Engineer: The target is a DUF6841 domain-containing protein from Actinomycetes, possibly just one domain of it.

Its sequence is: MQAEPGSEGQREGRKMPEKLTSPDLIEAHTEFSDWFTDQYMPAFISAVGGATDPAFISGYWGSPLWVGNDLGPITLAETDEDVVRAFTAMTARLHAAGYADSVVLDRRTVVFNRDGAAIDSLWSRRRGDGSEIERVAVHFVVARRADGIRVVTFETHATDAETLDAVWPVIKG

The starting minibinder, 76 residues long, is: MLSEEERREAREKLRREMDRLADYIREVLEEDPDDPEARRKARLILDGAIDYVRMVARRFGIGREEYVEILREAFG

A model of the two together, with the target as the first chain:
Amino acid sequence: MQAEPGSEGQREGRKMPEKLTSPDLIEAHTEFSDWFTDQYMPAFISAVGGATDPAFISGYWGSPLWVGNDLGPITLAETDEDVVRAFTAMTARLHAAGYADSVVLDRRTVVFNRDGAAIDSLWSRRRGDGSEIERVAVHFVVARRADGIRVVTFETHATDAETLDAVWPVIKG
Amino acid sequence: MLSEEERREAREKLRREMDRLADYIREVLEEDPDDPEARRKARLILDGAIDYVRMVARRFGIGREEYVEILREAFG
Repeated sequence: MQAEPGSEGQREGRKMPEKLTSPDLIEAHTEFSDWFTDQYMPAFISAVGGATDPAFISGYWGSPLWVGNDLGPITLAETDEDVVRAFTAMTARLHAAGYADSVVLDRRTVVFNRDGAAIDSLWSRRRGDGSEIERVAVHFVVARRADGIRVVTFETHATDAETLDAVWPVIKG
Repeated sequence: MLSEEERREAREKLRREMDRLADYIREVLEEDPDDPEARRKARLILDGAIDYVRMVARRFGIGREEYVEILREAFG
């Protein structure tokens, strides 16, 4: 039995003050997706390109922040200062490599609930002549917090893939 | 298990990355060498570079003497 019973409606199991419905989760999906596309992507791409004060990133990456990548075990950026340092180090390496622009080749959003989602994106980070510096799949866990939507965990993986499904296929147990 | 070739290639790549990063730090400081924010940015970049080098070294089996030399040559 793989299908979730009652998934077509948010069934009320006990006296709850509020129930989430399919329209509410669709609205959350739109909100998280639009945040990524309309706010995060432009801000991040602009900041890597040059002159932005790196402190702005704490409005998008929230402390405490768990960071994973191909180089070792997941680590914790406990404070906004730690977050800014991690961001600065990453963007400096891209800038030093000749970064000019990014193309997001693929993206997907999975809403967990009203206040949380995963956003996956496949980034091609490029030089001014169009050559690729790196291609990286990025898995964000984002949360609605009192101070706004924040990335609270991310994992990255360097890849040659052209789609997220090729990098991170969904494999059912 | 990494081959010696893989380890050598990672070391060479790391050296090039640090050299480019050192050039970028110099650019940041040359725009306004007396600007405290430029100096803060340069320090953040350097601290992050040291963290990155240590992670790469652990991942690819680059010894401490080797990666300290890479840092010394790039950042003086």

Where do they meet?

Analyst: Along a helical stretch of the target from R85 to A97, and at a loop carrying L71. The binder's first helix sets R20, L21 and Y24 against the target's A92, R93, H95 and A96. Its second helix runs past the target's R85, T88, A92 and R93 to L71. The structures and outcomes all come from computational prediction, and no experiment confirms them.

Engineer: What happens with the binder edits R40V and I45L?

Analyst: Predicted affinity is far lower than for the parent, meaning the best design so far. Both edits lie in the second helix, where R40 has no stable partner and I45 rests on the target's A92. The mutant cannot be placed reliably. Leucine's different branching may fit that alanine poorly, but the two edits cannot be separated.

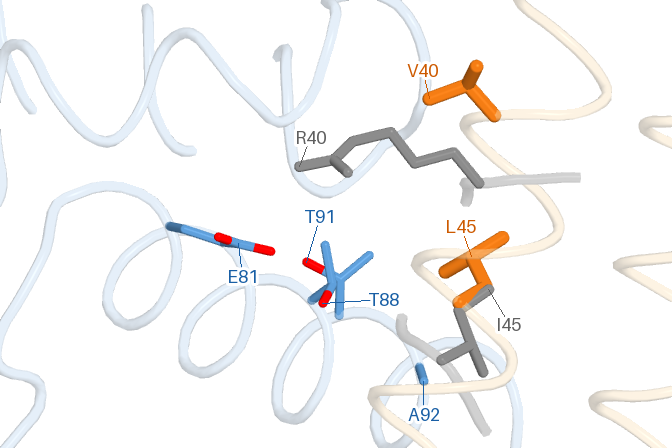
I45L and R40V near the target's T88, T91 and A92, with old side chains gray, new ones orange and target residues blue. Here and below, any dashes link polar atoms that lie close in one sampled model; only those that persist from model to model count as bonds in the text.

Engineer: And G48I with R58V, on the same helix?

Analyst: That mutant underperforms badly in silico and has no dependable binding position. In the parent, G48 grazes the target's A89, and R58 its P73. A branched side chain replacing glycine could wedge the helices apart, although R58V may contribute too.

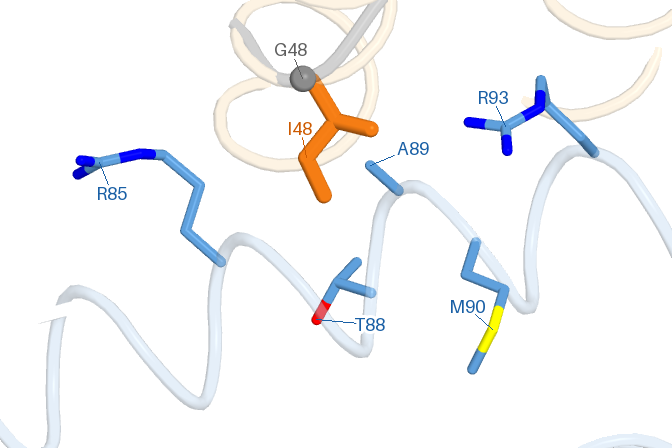
G48I overlaid on the parent's pose, near the target's T88, A89 and M90.

Engineer: What about M55I alone?

Analyst: Predicted affinity is lower. Both side chains reach from the second helix to the target's L71, so the contacts alone don't explain it. Flexible methionine may settle against that leucine more easily than isoleucine, which branches near the backbone.

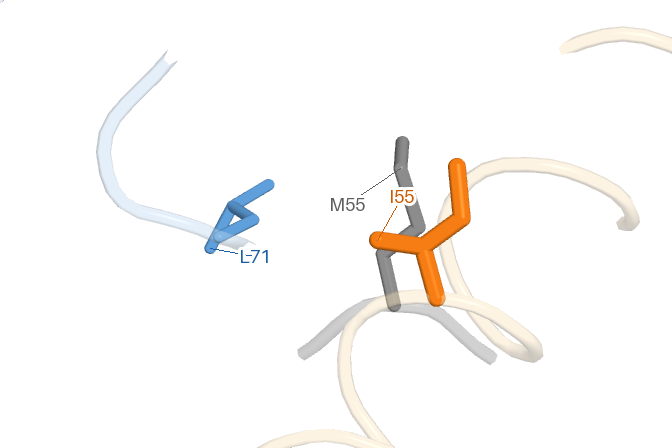
M55I beside the target's L71.

Engineer: How do L21F and R59P fare?

Analyst: They underperform by a wide margin in silico. The parent's L21 lies against the target's A92 and R93, and its R59 against L71, whereas the mutant's placement is uncertain. The aromatic ring may be too bulky, and proline may disrupt the second helix because it cannot donate a backbone hydrogen bond.

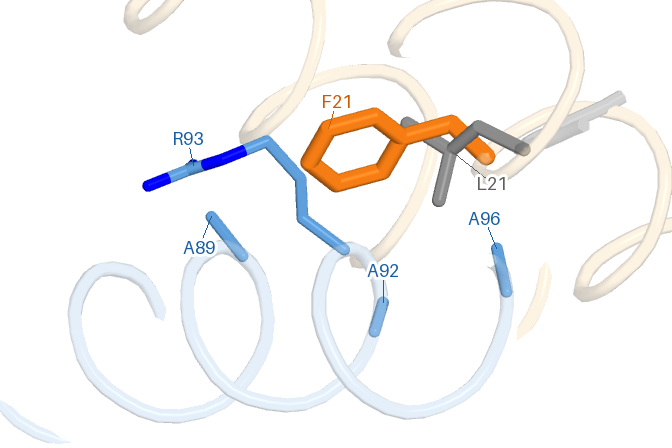
L21F overlaid on the parent's pose, near the target's A92, R93 and A96.

Engineer: And L21M with R58L?

Analyst: Predicted affinity is much lower. M21 meets the target's A92 and R93 just as leucine does, while L58 gives up arginine's faint contact with the target's P73. Such small contact changes leave the size of the loss unexplained.

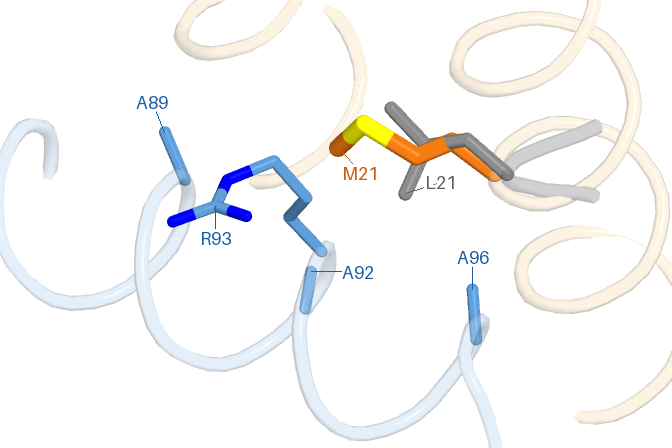
L21M facing the target's A89, A92, R93 and A96.

Engineer: What do L2P and Y52R do?

Analyst: This mutant outperforms the parent in silico, so both edits carry forward. Position 2 is in a loop, with no lasting target contact either way. On the second helix, Y52 touches the target's L71 and R93, while R52 keeps only R93, bringing like charges close. The binder's L21 also shifts from the target's R93 to A96. Arginines can stack despite their charge, and the binder may sit more favorably, but these are inferences, and neither edit is isolated.

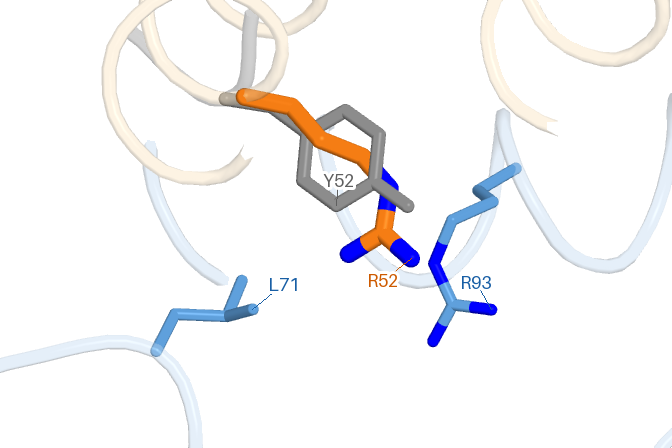
Y52R with the target's L71 and R93.

Engineer: On that parent, what about L21A and R59V?

Analyst: Predicted affinity is far lower, and no reliable arrangement emerges. The parent's L21 covers the target's A92 and A96, and its R59 leans on L71. Both replacements are shorter, so they plausibly remove packing from both helices at once.

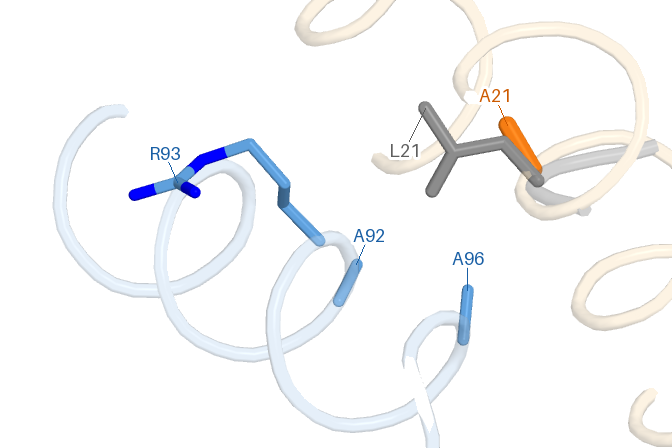
L21A overlaid on the parent's pose, near the target's A92, R93 and A96.

Engineer: How about E17D, in the first helix?

Analyst: It underperforms severely in silico. In this parent, E17 lies against the target's R93 and forms a salt bridge with it, while the mutant has no trustworthy placement. Aspartate keeps the charge but is one carbon shorter, which suggests that reach matters. It is also less favorable in a helix.

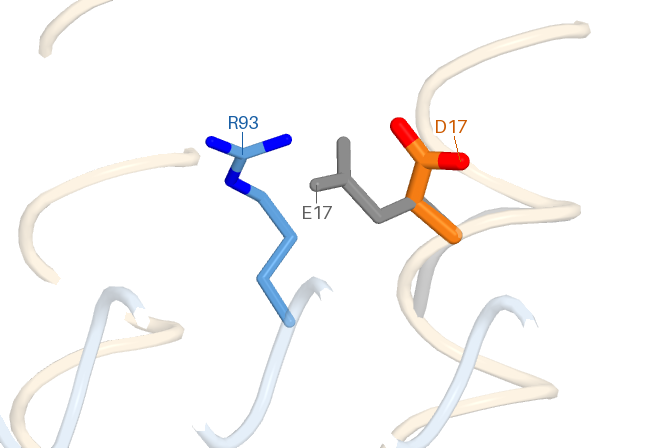
E17D overlaid on the parent's pose, beside the target's R93.

Engineer: And R20N, a turn further along?

Analyst: Predicted affinity is higher, and this mutant becomes the parent. Both residues contact the target's A96, so no new partner accounts for the gain. A compact, neutral side chain may suit that alanine better, or it may help to have less positive charge in the neighborhood of the target's R93.

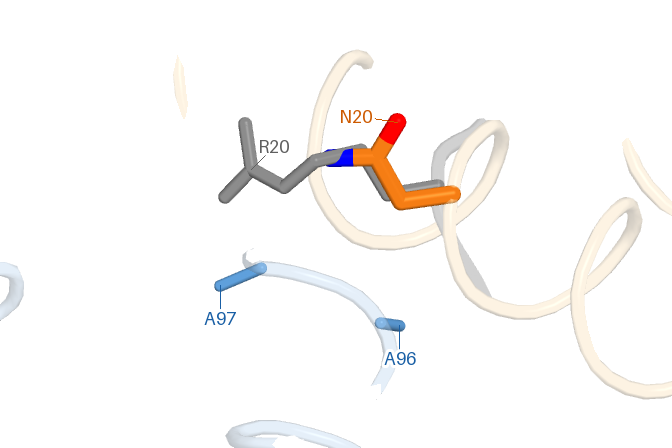
R20N next to the target's A96 and A97.

Engineer: What comes of K41F with R64E?

Analyst: The pair outperforms the parent in silico, and both edits are kept. K41, on the second helix, has no consistent target contact, but F41 settles onto the target's T88, whose methyl group offers a ring some nonpolar surface. Position 64, on the third helix, engages the target in neither form. The added packing is a plausible cause, though R64E could share the credit.

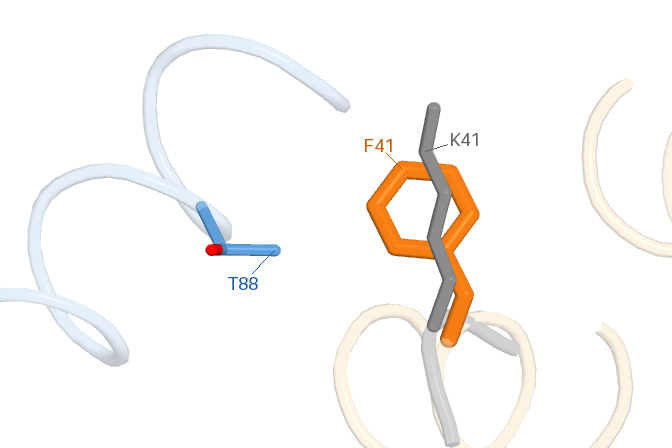
K41F beside the target's T88.

Engineer: Then N20S and F41Y?

Analyst: Predicted affinity is lower. The partners stay the same, the target's A96 for position 20 and its T88 for position 41, so the cause is unclear. Serine may cover less surface, or tyrosine's hydroxyl may be awkward to accommodate.

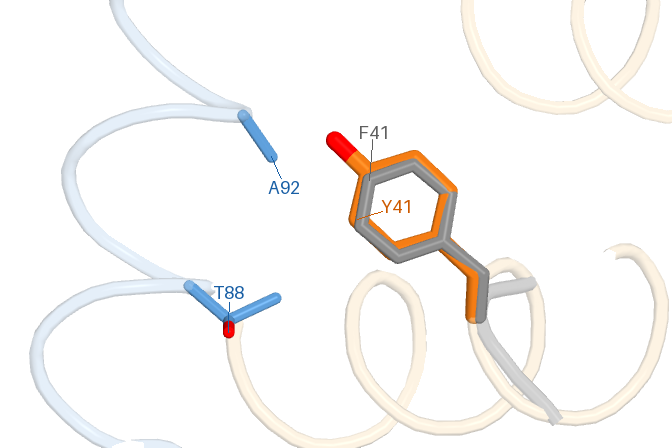
F41Y with the target's T88 and A92.

Engineer: What about L21M with E27D?

Analyst: In silico, it greatly underperforms the parent. M21 holds the target's A92 but trades A96 for R93. Further along the first helix, D27 loses glutamate's light touch on the target's H95, and the binder's F41 picks up the target's P54. This may reflect a less favorable seating of the whole binder.

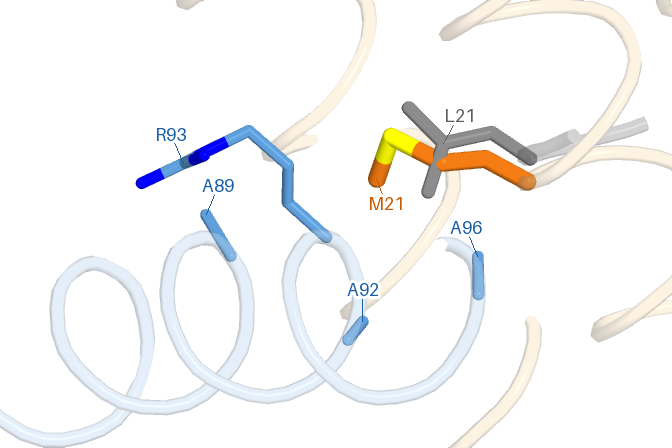
L21M near the target's A89, A92, R93 and A96.

Engineer: And I45A with R52K?

Analyst: That mutant has lower predicted affinity. Where I45 sits against the target's A92, A45 only brushes it and T88. K52 remains a positive charge near the target's R93 but lacks arginine's packing there. The binder's F41 gains contact with the target's A92, apparently without making up for the thinner packing elsewhere.

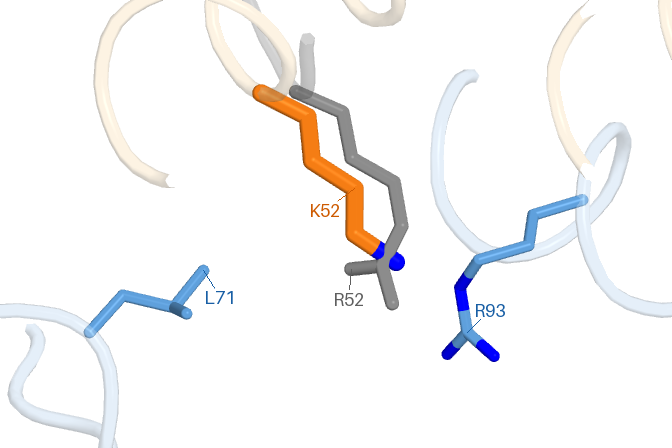
R52K with the target's L71 and R93.

Engineer: What does L21M do by itself?

Analyst: Predicted affinity is far lower, so this edit alone suffices for a large loss. Position 21 again moves from the target's A92 and A96 to A92 and R93. That switch may not be the whole reason, since the L21M and R58L mutant loses heavily without it. Leucine's branched shape probably fills this spot better than methionine's longer, more mobile chain.

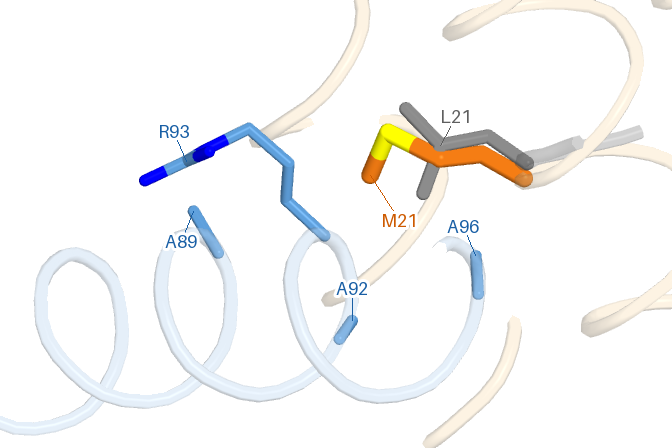
L21M opposite the target's A89, A92, R93 and A96.

Engineer: How does F41L compare?

Analyst: Predicted affinity is essentially unchanged, and the parent keeps F41. Leucine only skims the target's T88, where phenylalanine makes fuller contact. The ring therefore seems dispensable, which is a reason for caution in crediting the earlier gain to its packing.

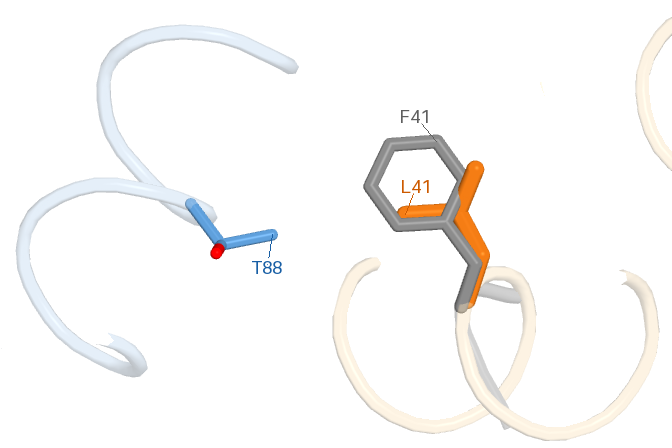
F41L beside the target's T88.

Engineer: And G76Q?

Analyst: It is about level with the parent in silico and is not carried forward. Neither residue makes a persistent target contact from this loop at the binder's C-terminus, which fits the lack of effect.

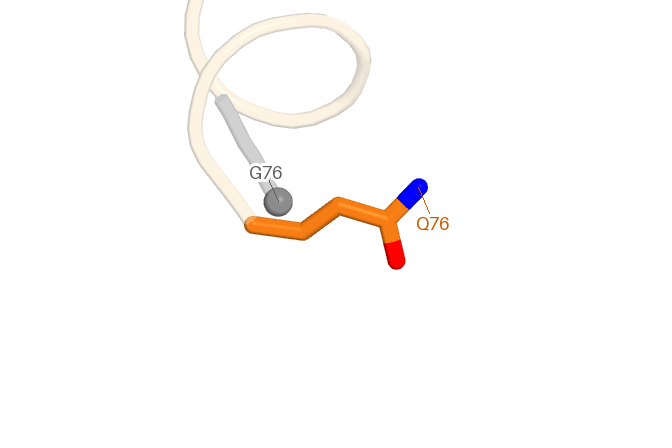
G76Q, with no target residue near enough to be drawn.

Engineer: Which design is best overall?

Analyst: The one carrying L2P, R20N, K41F, Y52R and R64E. It far outperforms the starting design in silico, and its interface is predicted with confidence.

Its sequence is: MPSEEERREAREKLRREMDNLADYIREVLEEDPDDPEARRFARLILDGAIDRVRMVARRFGIGEEEYVEILREAFG

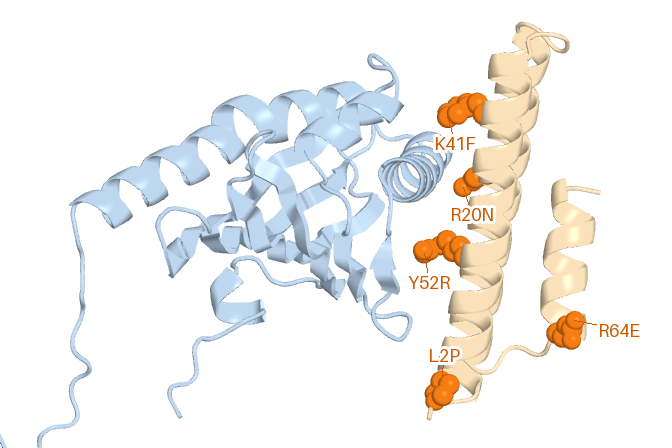
The whole final complex, with the target pale blue, the binder pale orange and side chains that differ from the start as orange spheres.

Engineer: So what does this target want from a binder?

Analyst: The predictions favor two helices fitted closely around the target's A92 and A96. On the binder's first helix, that means a compact, neutral asparagine at 20, leucine at 21, and Y24 spanning the target's A92, H95 and A96. Glutamate is strongly preferred to aspartate at 17, although its salt bridge to the target's R93 is not among the final design's steady contacts.

On the second helix, they favor phenylalanine or leucine at 41, with L44 and I45 covering the target's R85, T88 and A92. Arginine at 52 lies against the target's R93 despite the shared charge, and M55, V56 and R59 gather around the target's L71.

The clearest edits to avoid are L21M, E17D and M55I, each of which lowers predicted affinity alone. Paired edits also argue, less directly, against resizing 21, replacing I45, adding bulk at G48, or putting proline or valine at 59. At this site, side-chain length and branching appear to matter even when the chemistry stays similar.